# Minibinder design against a Marinospirillum glutathione S-transferase family protein

Target sequence: MKLYGSLTSPYVRRLRIWLEHTDYEFVALDIFSPEGRKTLEAVSPARKIPLLKLGKDTVYDSRMIFNYLNRKLQRETLDLDDENALTLIDEANQAFVHLFLLSKSGIDVQQDALYFNLQRERISNLMLHLEGMVAAGHFKQWNYPAICLYCLLDWVDFRELDQLDSTPALKDFRDHHLSHEYVKKTDPRLNT

Starting binder sequence: PDLSKMSRRARERYLKRRLKLTRDLKEMYVWYGDQAKEKVREIRRDLRSGKRKQSKEVDEKIETFKKYARQSKRRYNALSRREKELLRLLRQ

In silico complex, binder last:
């Protein structure tokens, strides 16, 4: 079983933490290098990470990889609240990643423009909703939704996109999980 | 939470849990800071031995790890202030 990904992607890190006790090969790619892009092109029409290869199966997208492996491994039972939490975490993560990549490409993401105003509003609403979920006691179990929330929050801290000062329950949630062994082993700060 | 609305026993349990978490985080940021500093020392050793060539990229890596060490120290200091406040509240 081969998982293709980068050392800095929050979508890849979710799976690395969740698969902590599973035997697999991690294939690290630098998707910004010519070599990494060539490798990714050879195995994925979407040219996106993460990507899983298992036998003859190739699985694209972080959430599809989780669904595929969870069906085979029977590790977790997710209810509707968990699935909705994953959707909201993914929406927030995607919005932050889009702004980060635009900024990395030299675009002023702070400008007063429709796209950027909508993204900032969407991020704010999603983060406040996730704040309420944590404050109400959701994510107490260290399961896949909790791992995904952690990876989002730590990635936005890593990229200096949000200090979490306006969402104290999210900040406390991240702080509570920082010392987990495989959280430390997958930390993008120390592995780049 | 509103500490004034909790029983004395519940308030004490809550503050003790917060104190433990705060102390654990302080230890973790010591570890983070030490790891970042070790990365800088490793790069400098490689430069001295010729295993790694000086470049703008190497300078940027060194500054990045030094930034993480400073960030860890700032977070440690903020947690030390939080620890003092929690101890003060526990004495009430």

The target is a glutathione S-transferase family protein from Marinospirillum sp., and the site is a stretch of helices and loops near its C-terminus, rich in charged residues. The binder has 92 residues, so every higher number belongs to the target. All structures and outcomes here come from prediction, and none has been measured.

At the start, binder helix 1 runs past target Asp172, Asp175 and Leu178 to Lys184, Asp187 and Leu190. Helix 2 faces target Asp157, Glu160 and Arg189. Each trial mutates the parent, meaning the best design so far, and is compared with it.

## Helix 2 and the Asp157 side

Trial 1 makes V58T and T64D in helix 2, where neither original residue has a steady contact with the target. The result is a large predicted loss. The new residues make no steady contact either, yet the binder sits differently. An effect on its own fold is possible, but the contacts do not explain the result.

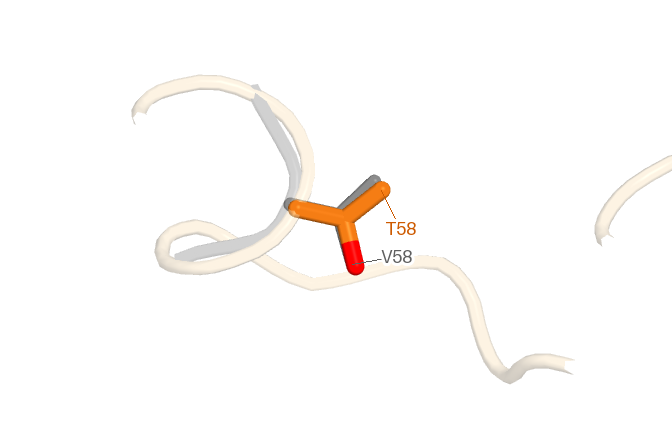
V58T, with the old binder overlaid on the new pose and no target residue near enough to draw; close-ups show old side chains in gray, new ones in orange and target residues in blue. In every panel, a dashed line is a polar contact in that particular model; only those that persist from model to model count as bonds in the text.

Trial 2 is R75H. Binder Arg75 forms a salt bridge with target Asp157, while lying near the like charge of Arg174. Predicted affinity decreases sharply, and the binder has no reliable placement. Histidine is shorter and mostly neutral, so it probably cannot maintain the bridge.

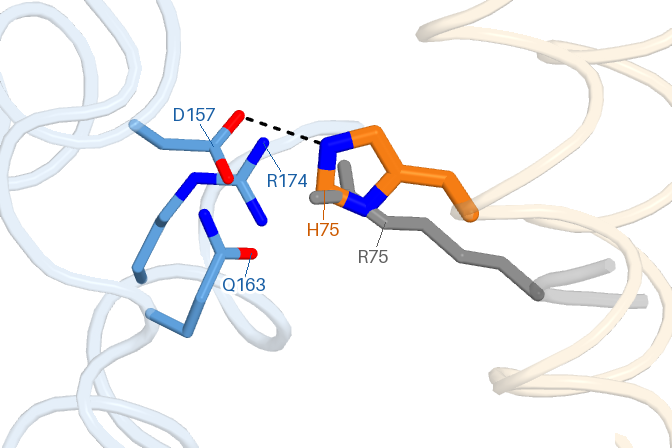
R75H beside target Asp157, Gln163 and Arg174.

Trial 3 combines F65Y, at a helix 2 residue that only grazes target Arg189 and Thr192, with R75S at the Asp157 bridge. The pair is expected to hurt badly. No dependable pose emerges. Serine lacks arginine's reach and charge, though the added hydroxyl at position 65 may also contribute.

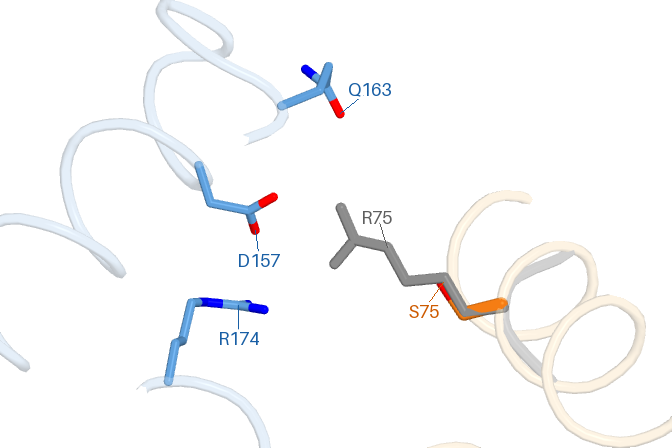
R75S overlaid on the parent's pose, with target Asp157, Gln163 and Arg174.

## Aromatic contacts and the flanking salt bridges

Trial 4, W31I, replaces a helix 1 tryptophan that rests against target Lys184 and Leu190. It is predicted to destabilize the complex severely, leaving the binding mode uncertain. A broad indole can cover both a leucine and the hydrocarbon stem of a lysine, a span that compact isoleucine probably cannot match.

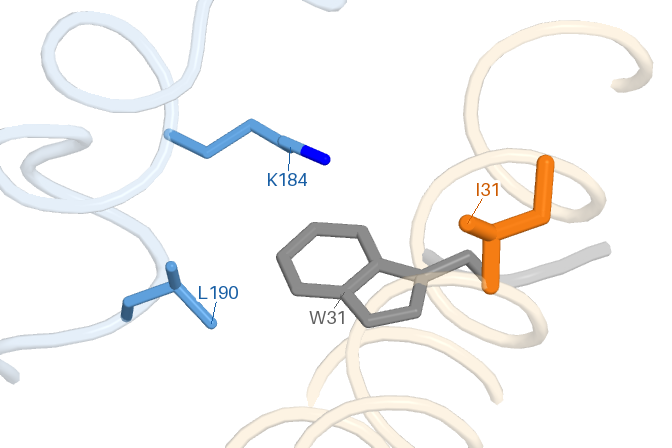
W31I with target Lys184 and Leu190.

Trial 5 introduces Q71W in helix 2, where the glutamine just brushes target Arg189. Predicted affinity decreases. The tryptophan does lie against Arg189, while binder Tyr29 gains a hydrogen bond to target Arg174 and binder Phe65 meets Leu190. These additions do not explain the loss, and they show that more contact need not mean a better fit.

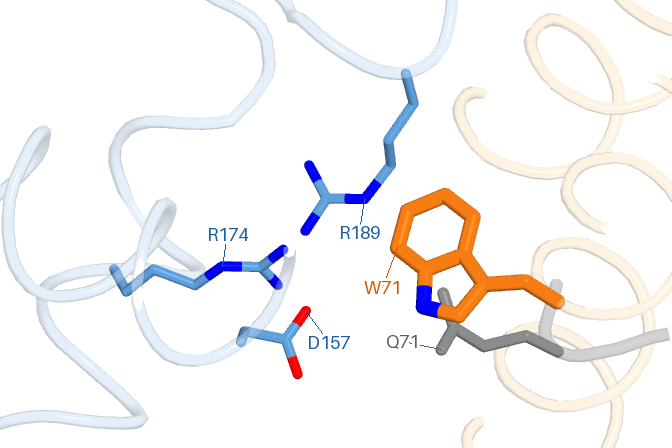
Q71W among target Asp157, Arg174 and Arg189.

Trial 6 pairs R18H with K67Y. Binder Arg18, in helix 1, forms a salt bridge with target Asp172, and Lys67, in helix 2, forms one with Glu160. A large predicted loss follows, with no trustworthy pose. Giving up positive charges opposite two carboxylates is the likely cause, but the two mutations cannot be judged separately.

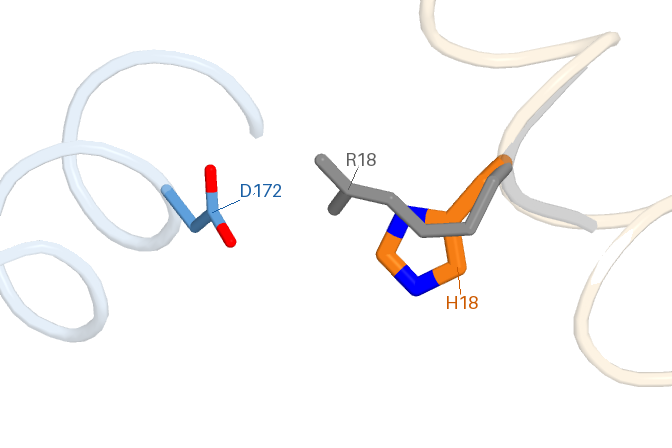
R18H overlaid on the parent's pose, with target Asp172.

Trial 7 tries R75W at the binder's salt bridge to target Asp157. It is expected to reduce affinity greatly, and the binder cannot be placed with confidence. Tryptophan is large but uncharged, so bulk seems to be no substitute for the ion pair.

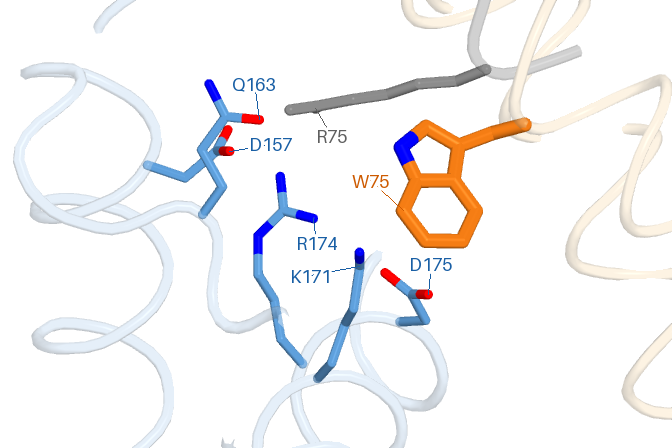
R75W with target Asp157, Gln163, Lys171, Arg174 and Asp175.

## Helix 1 along Asp175 and Leu178

Trial 8 makes E12R, M28F and V30T, all in helix 1. Met28 contacts target Leu178, whereas Glu12 and Val30 have no steady partner on the target. Predicted affinity increases, and all three mutations pass into the new parent. Phe28 reaches both Leu178 and Lys184, while Arg12 and Thr30 still make no steady contact. Binder Tyr32 trades its hydrogen bond and packing with Asp187 for contact with Arg189. The ring's wider coverage at position 28 is a plausible source of the gain, although this trial does not isolate it.

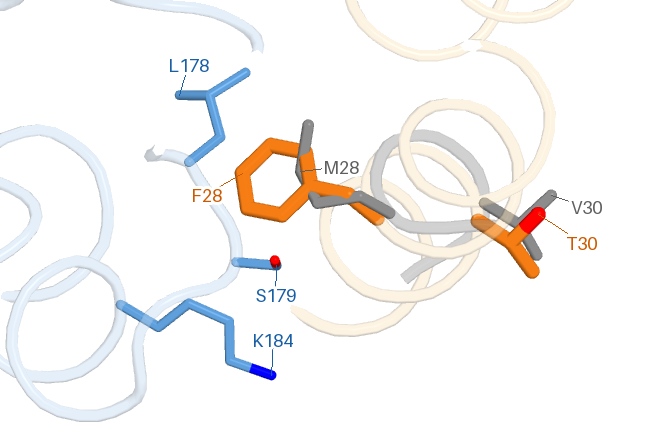
M28F and V30T, with target Leu178, Ser179 and Lys184.

Trial 9 joins L25W with F65S. Binder Leu25 sits against target Asp175, and Phe65 lightly touches Arg189, Leu190 and Thr192. Together the mutations are predicted to destabilize the complex greatly, and no clear pose remains. Tryptophan may crowd the Asp175 surface, serine may remove support from helix 2, or both.

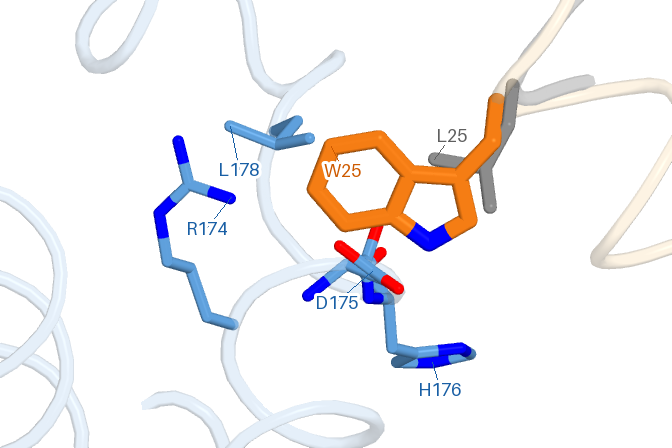
L25W overlaid on the parent's pose, with target Arg174, Asp175, His176 and Leu178.

## Around Arg189 and the edge of the interface

Trial 10 makes A36G in helix 1 and Y68F in helix 2. Ala36 skims target Leu190, and Tyr68 lies against Arg189. Predicted affinity is essentially unchanged, so the parent stays. Gly36 has no steady contact, Phe68 touches Arg189 and Leu190, and binder Tyr32 recovers its Asp187 contacts. The hydroxyl at position 68 looks dispensable here, unless the two mutations offset each other.

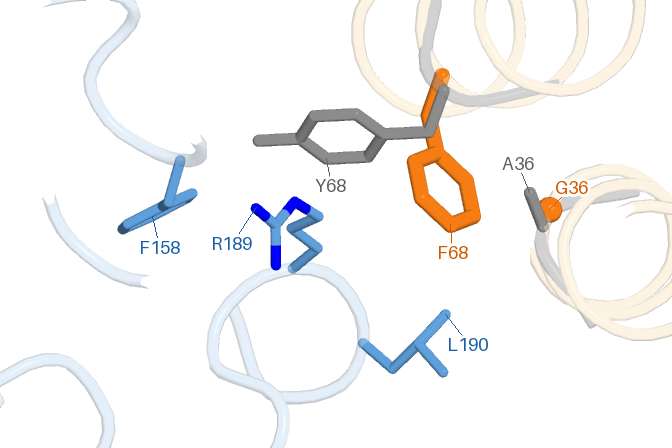
Y68F and A36G, with target Phe158, Arg189 and Leu190.

Trial 11 applies T64D alone, at a threonine with no steady target contact. The mutation is expected to enhance affinity and is carried forward. Asp64 finds no steady partner either, but binder Tyr32 regains its hydrogen bond and packing with target Asp187. The same recovery brings no gain in trial 10, so contacts alone do not explain this one. The loss in trial 1 may therefore reflect V58T, the combination or the different parent.

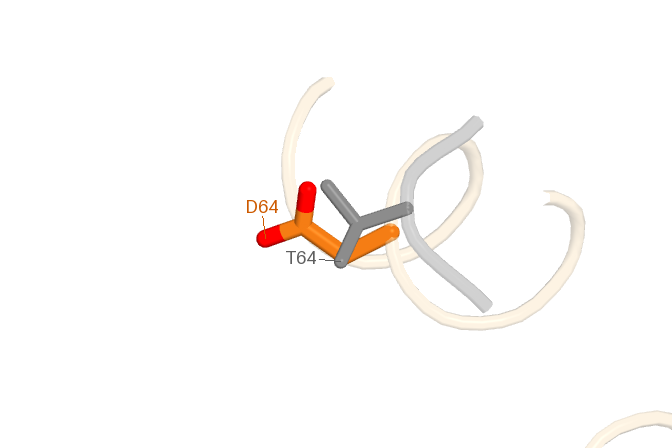
T64D, with no target residue near enough to draw.

## The surface from Asp157 to Leu178

Trial 12, L25G, removes the binder side chain that rests on target Asp175. The outcome is a predicted loss. Gly25 makes no steady contact, and binder Tyr32 leaves Asp187 to form a hydrogen bond with Arg189. Lost packing and glycine's tendency to loosen a helix are both reasonable explanations.

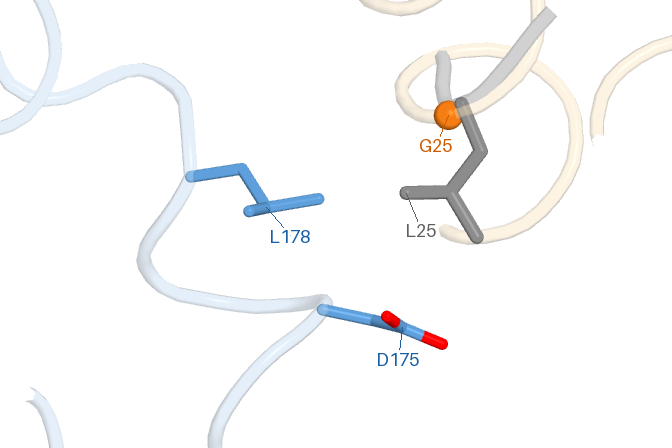
L25G with target Asp175 and Leu178.

Trial 13 makes F28L at the ring spanning target Leu178 and Lys184. This is expected to hurt. Leu28 still touches both, but binder Tyr29 loses contact with Leu178, Tyr32 loses contact with Arg189, and Arg75 comes near the positive charge of Arg189. The larger, flatter phenylalanine may seat helix 1 in a way that suits its neighbors.

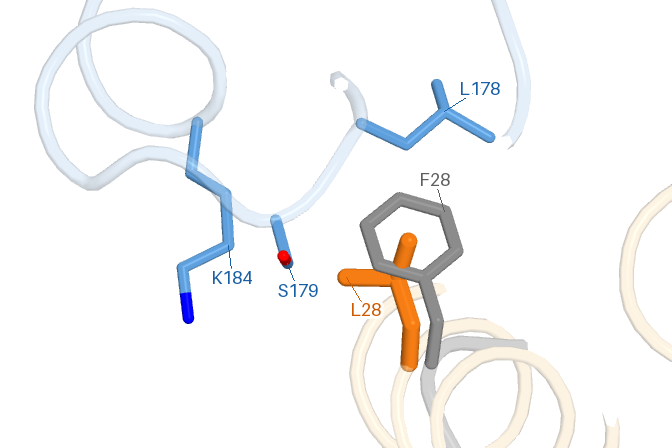
F28L with target Leu178, Ser179 and Lys184.

Trial 14 is R75M, at the arginine that pairs with target Asp157 close to Arg174. Predicted affinity decreases, and Met75 holds no steady contact. Methionine keeps much of arginine's length and flexibility without the charge, which suggests that the salt bridge is worth more than any relief from repulsion by Arg174.

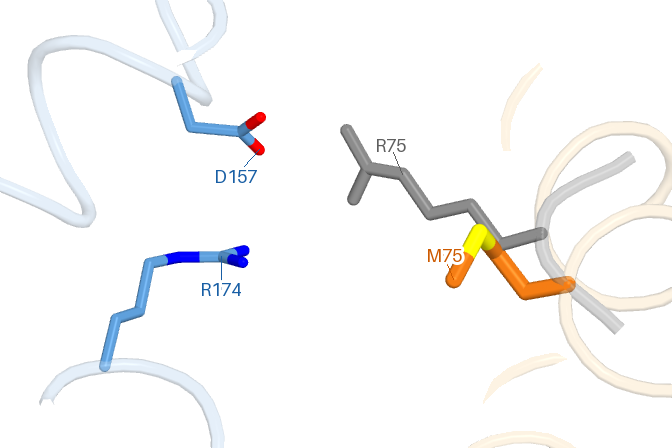
R75M with target Asp157 and Arg174.

## The Asp187 to Leu190 segment

Trial 15 combines Y32Q and K39R in helix 1. Tyr32 forms a hydrogen bond with target Asp187 and lies against Asp187, Arg189 and Leu190, while Lys39 scarcely reaches Leu190. The pair is predicted to stabilize the complex, and the variant becomes the parent. Gln32 keeps the hydrogen bond without the ring's packing, and Arg39 forms a hydrogen bond to the Leu190 backbone. Binder Tyr68 adds contact with Phe158, and Arg75 now sits near the like charge of Arg189. The new backbone bond may drive the gain, but neither mutation is tested alone.

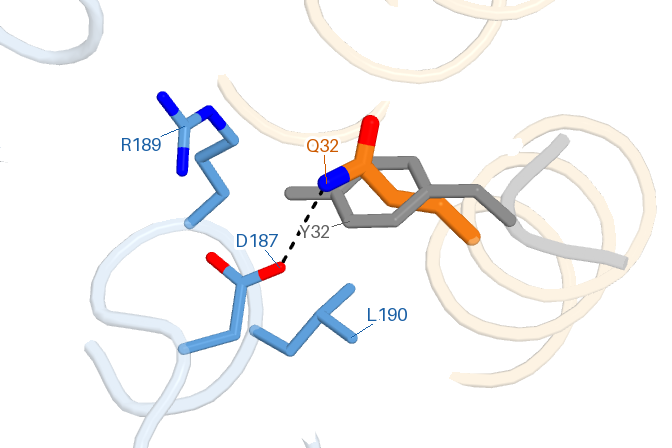
Y32Q with target Asp187, Arg189 and Leu190.

Trial 16 makes Y68K and R75P. Binder Tyr68 lies against target Phe158 and Arg189, and Arg75 bridges to Asp157. The predicted loss is large, with no reliable pose. Either mutation could be responsible: lysine puts a positive charge where a ring met Arg189, and proline removes the bridge and may distort helix 2.

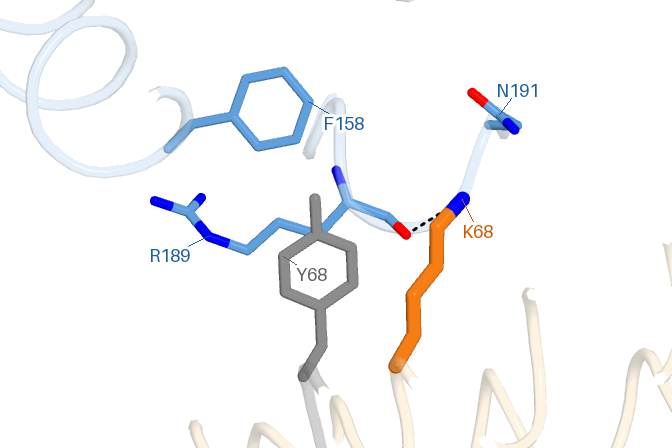
Y68K with target Phe158, Arg189 and Asn191.

Trial 17, R39I, replaces the arginine bonded to the backbone of target Leu190. It is expected to reduce affinity sharply, and the binder's placement becomes uncertain. Isoleucine's short side chain cannot donate a hydrogen bond, so reach and polarity probably matter here. This does not establish how much arginine adds over the original lysine.

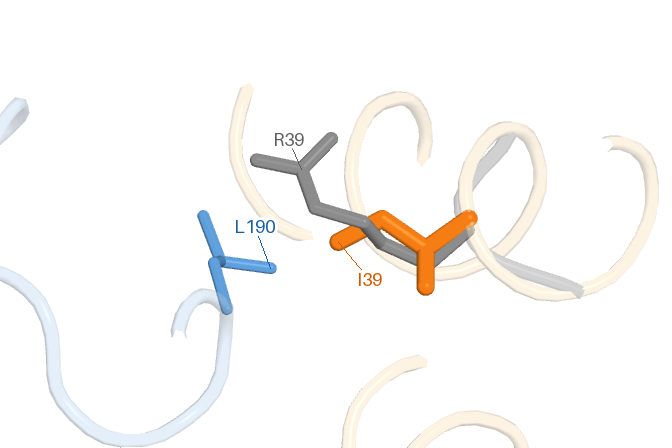
R39I overlaid on the parent's pose, with target Leu190.

## The whole interface

The best design comes from trial 15 and carries E12R, M28F, V30T, Y32Q, K39R and T64D. It shows a large predicted gain over the start, and its interface is modelled with confidence.

Final binder sequence: PDLSKMSRRARRRYLKRRLKLTRDLKEFYTWQGDQAKERVREIRRDLRSGKRKQSKEVDEKIEDFKKYARQSKRRYNALSRREKELLRLLRQ

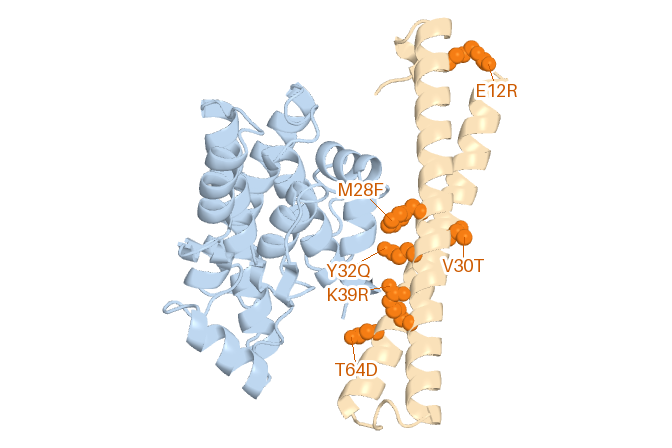
The final complex, with the target in pale blue, the binder in pale orange and side chains that differ from the start as orange spheres.

The predictions favor positive binder side chains opposite the target's carboxylates: Arg75 at Asp157, Arg18 at Asp172 and Lys67 at Glu160. Arg75 has the strongest support, since histidine, tryptophan and methionine each lower predicted affinity. The other two are only tested together.

Between these charges, the predictions favor broad nonpolar contacts: Phe28 across target Leu178 and Lys184, Trp31 across Lys184 and Leu190, Leu25 against Asp175, and an aromatic ring at position 68 against Arg189. They also favor hydrogen bond donors at position 32 for Asp187 and, with a long reach, at position 39 for the Leu190 backbone. Asp64 is expected to help in this design despite having no steady target contact.

The changes to avoid, by these predictions, are removing the charge at binder position 75, replacing the rings at 28 or 31 with smaller aliphatic side chains, and placing glycine at 25, isoleucine at 39 or tryptophan at 71.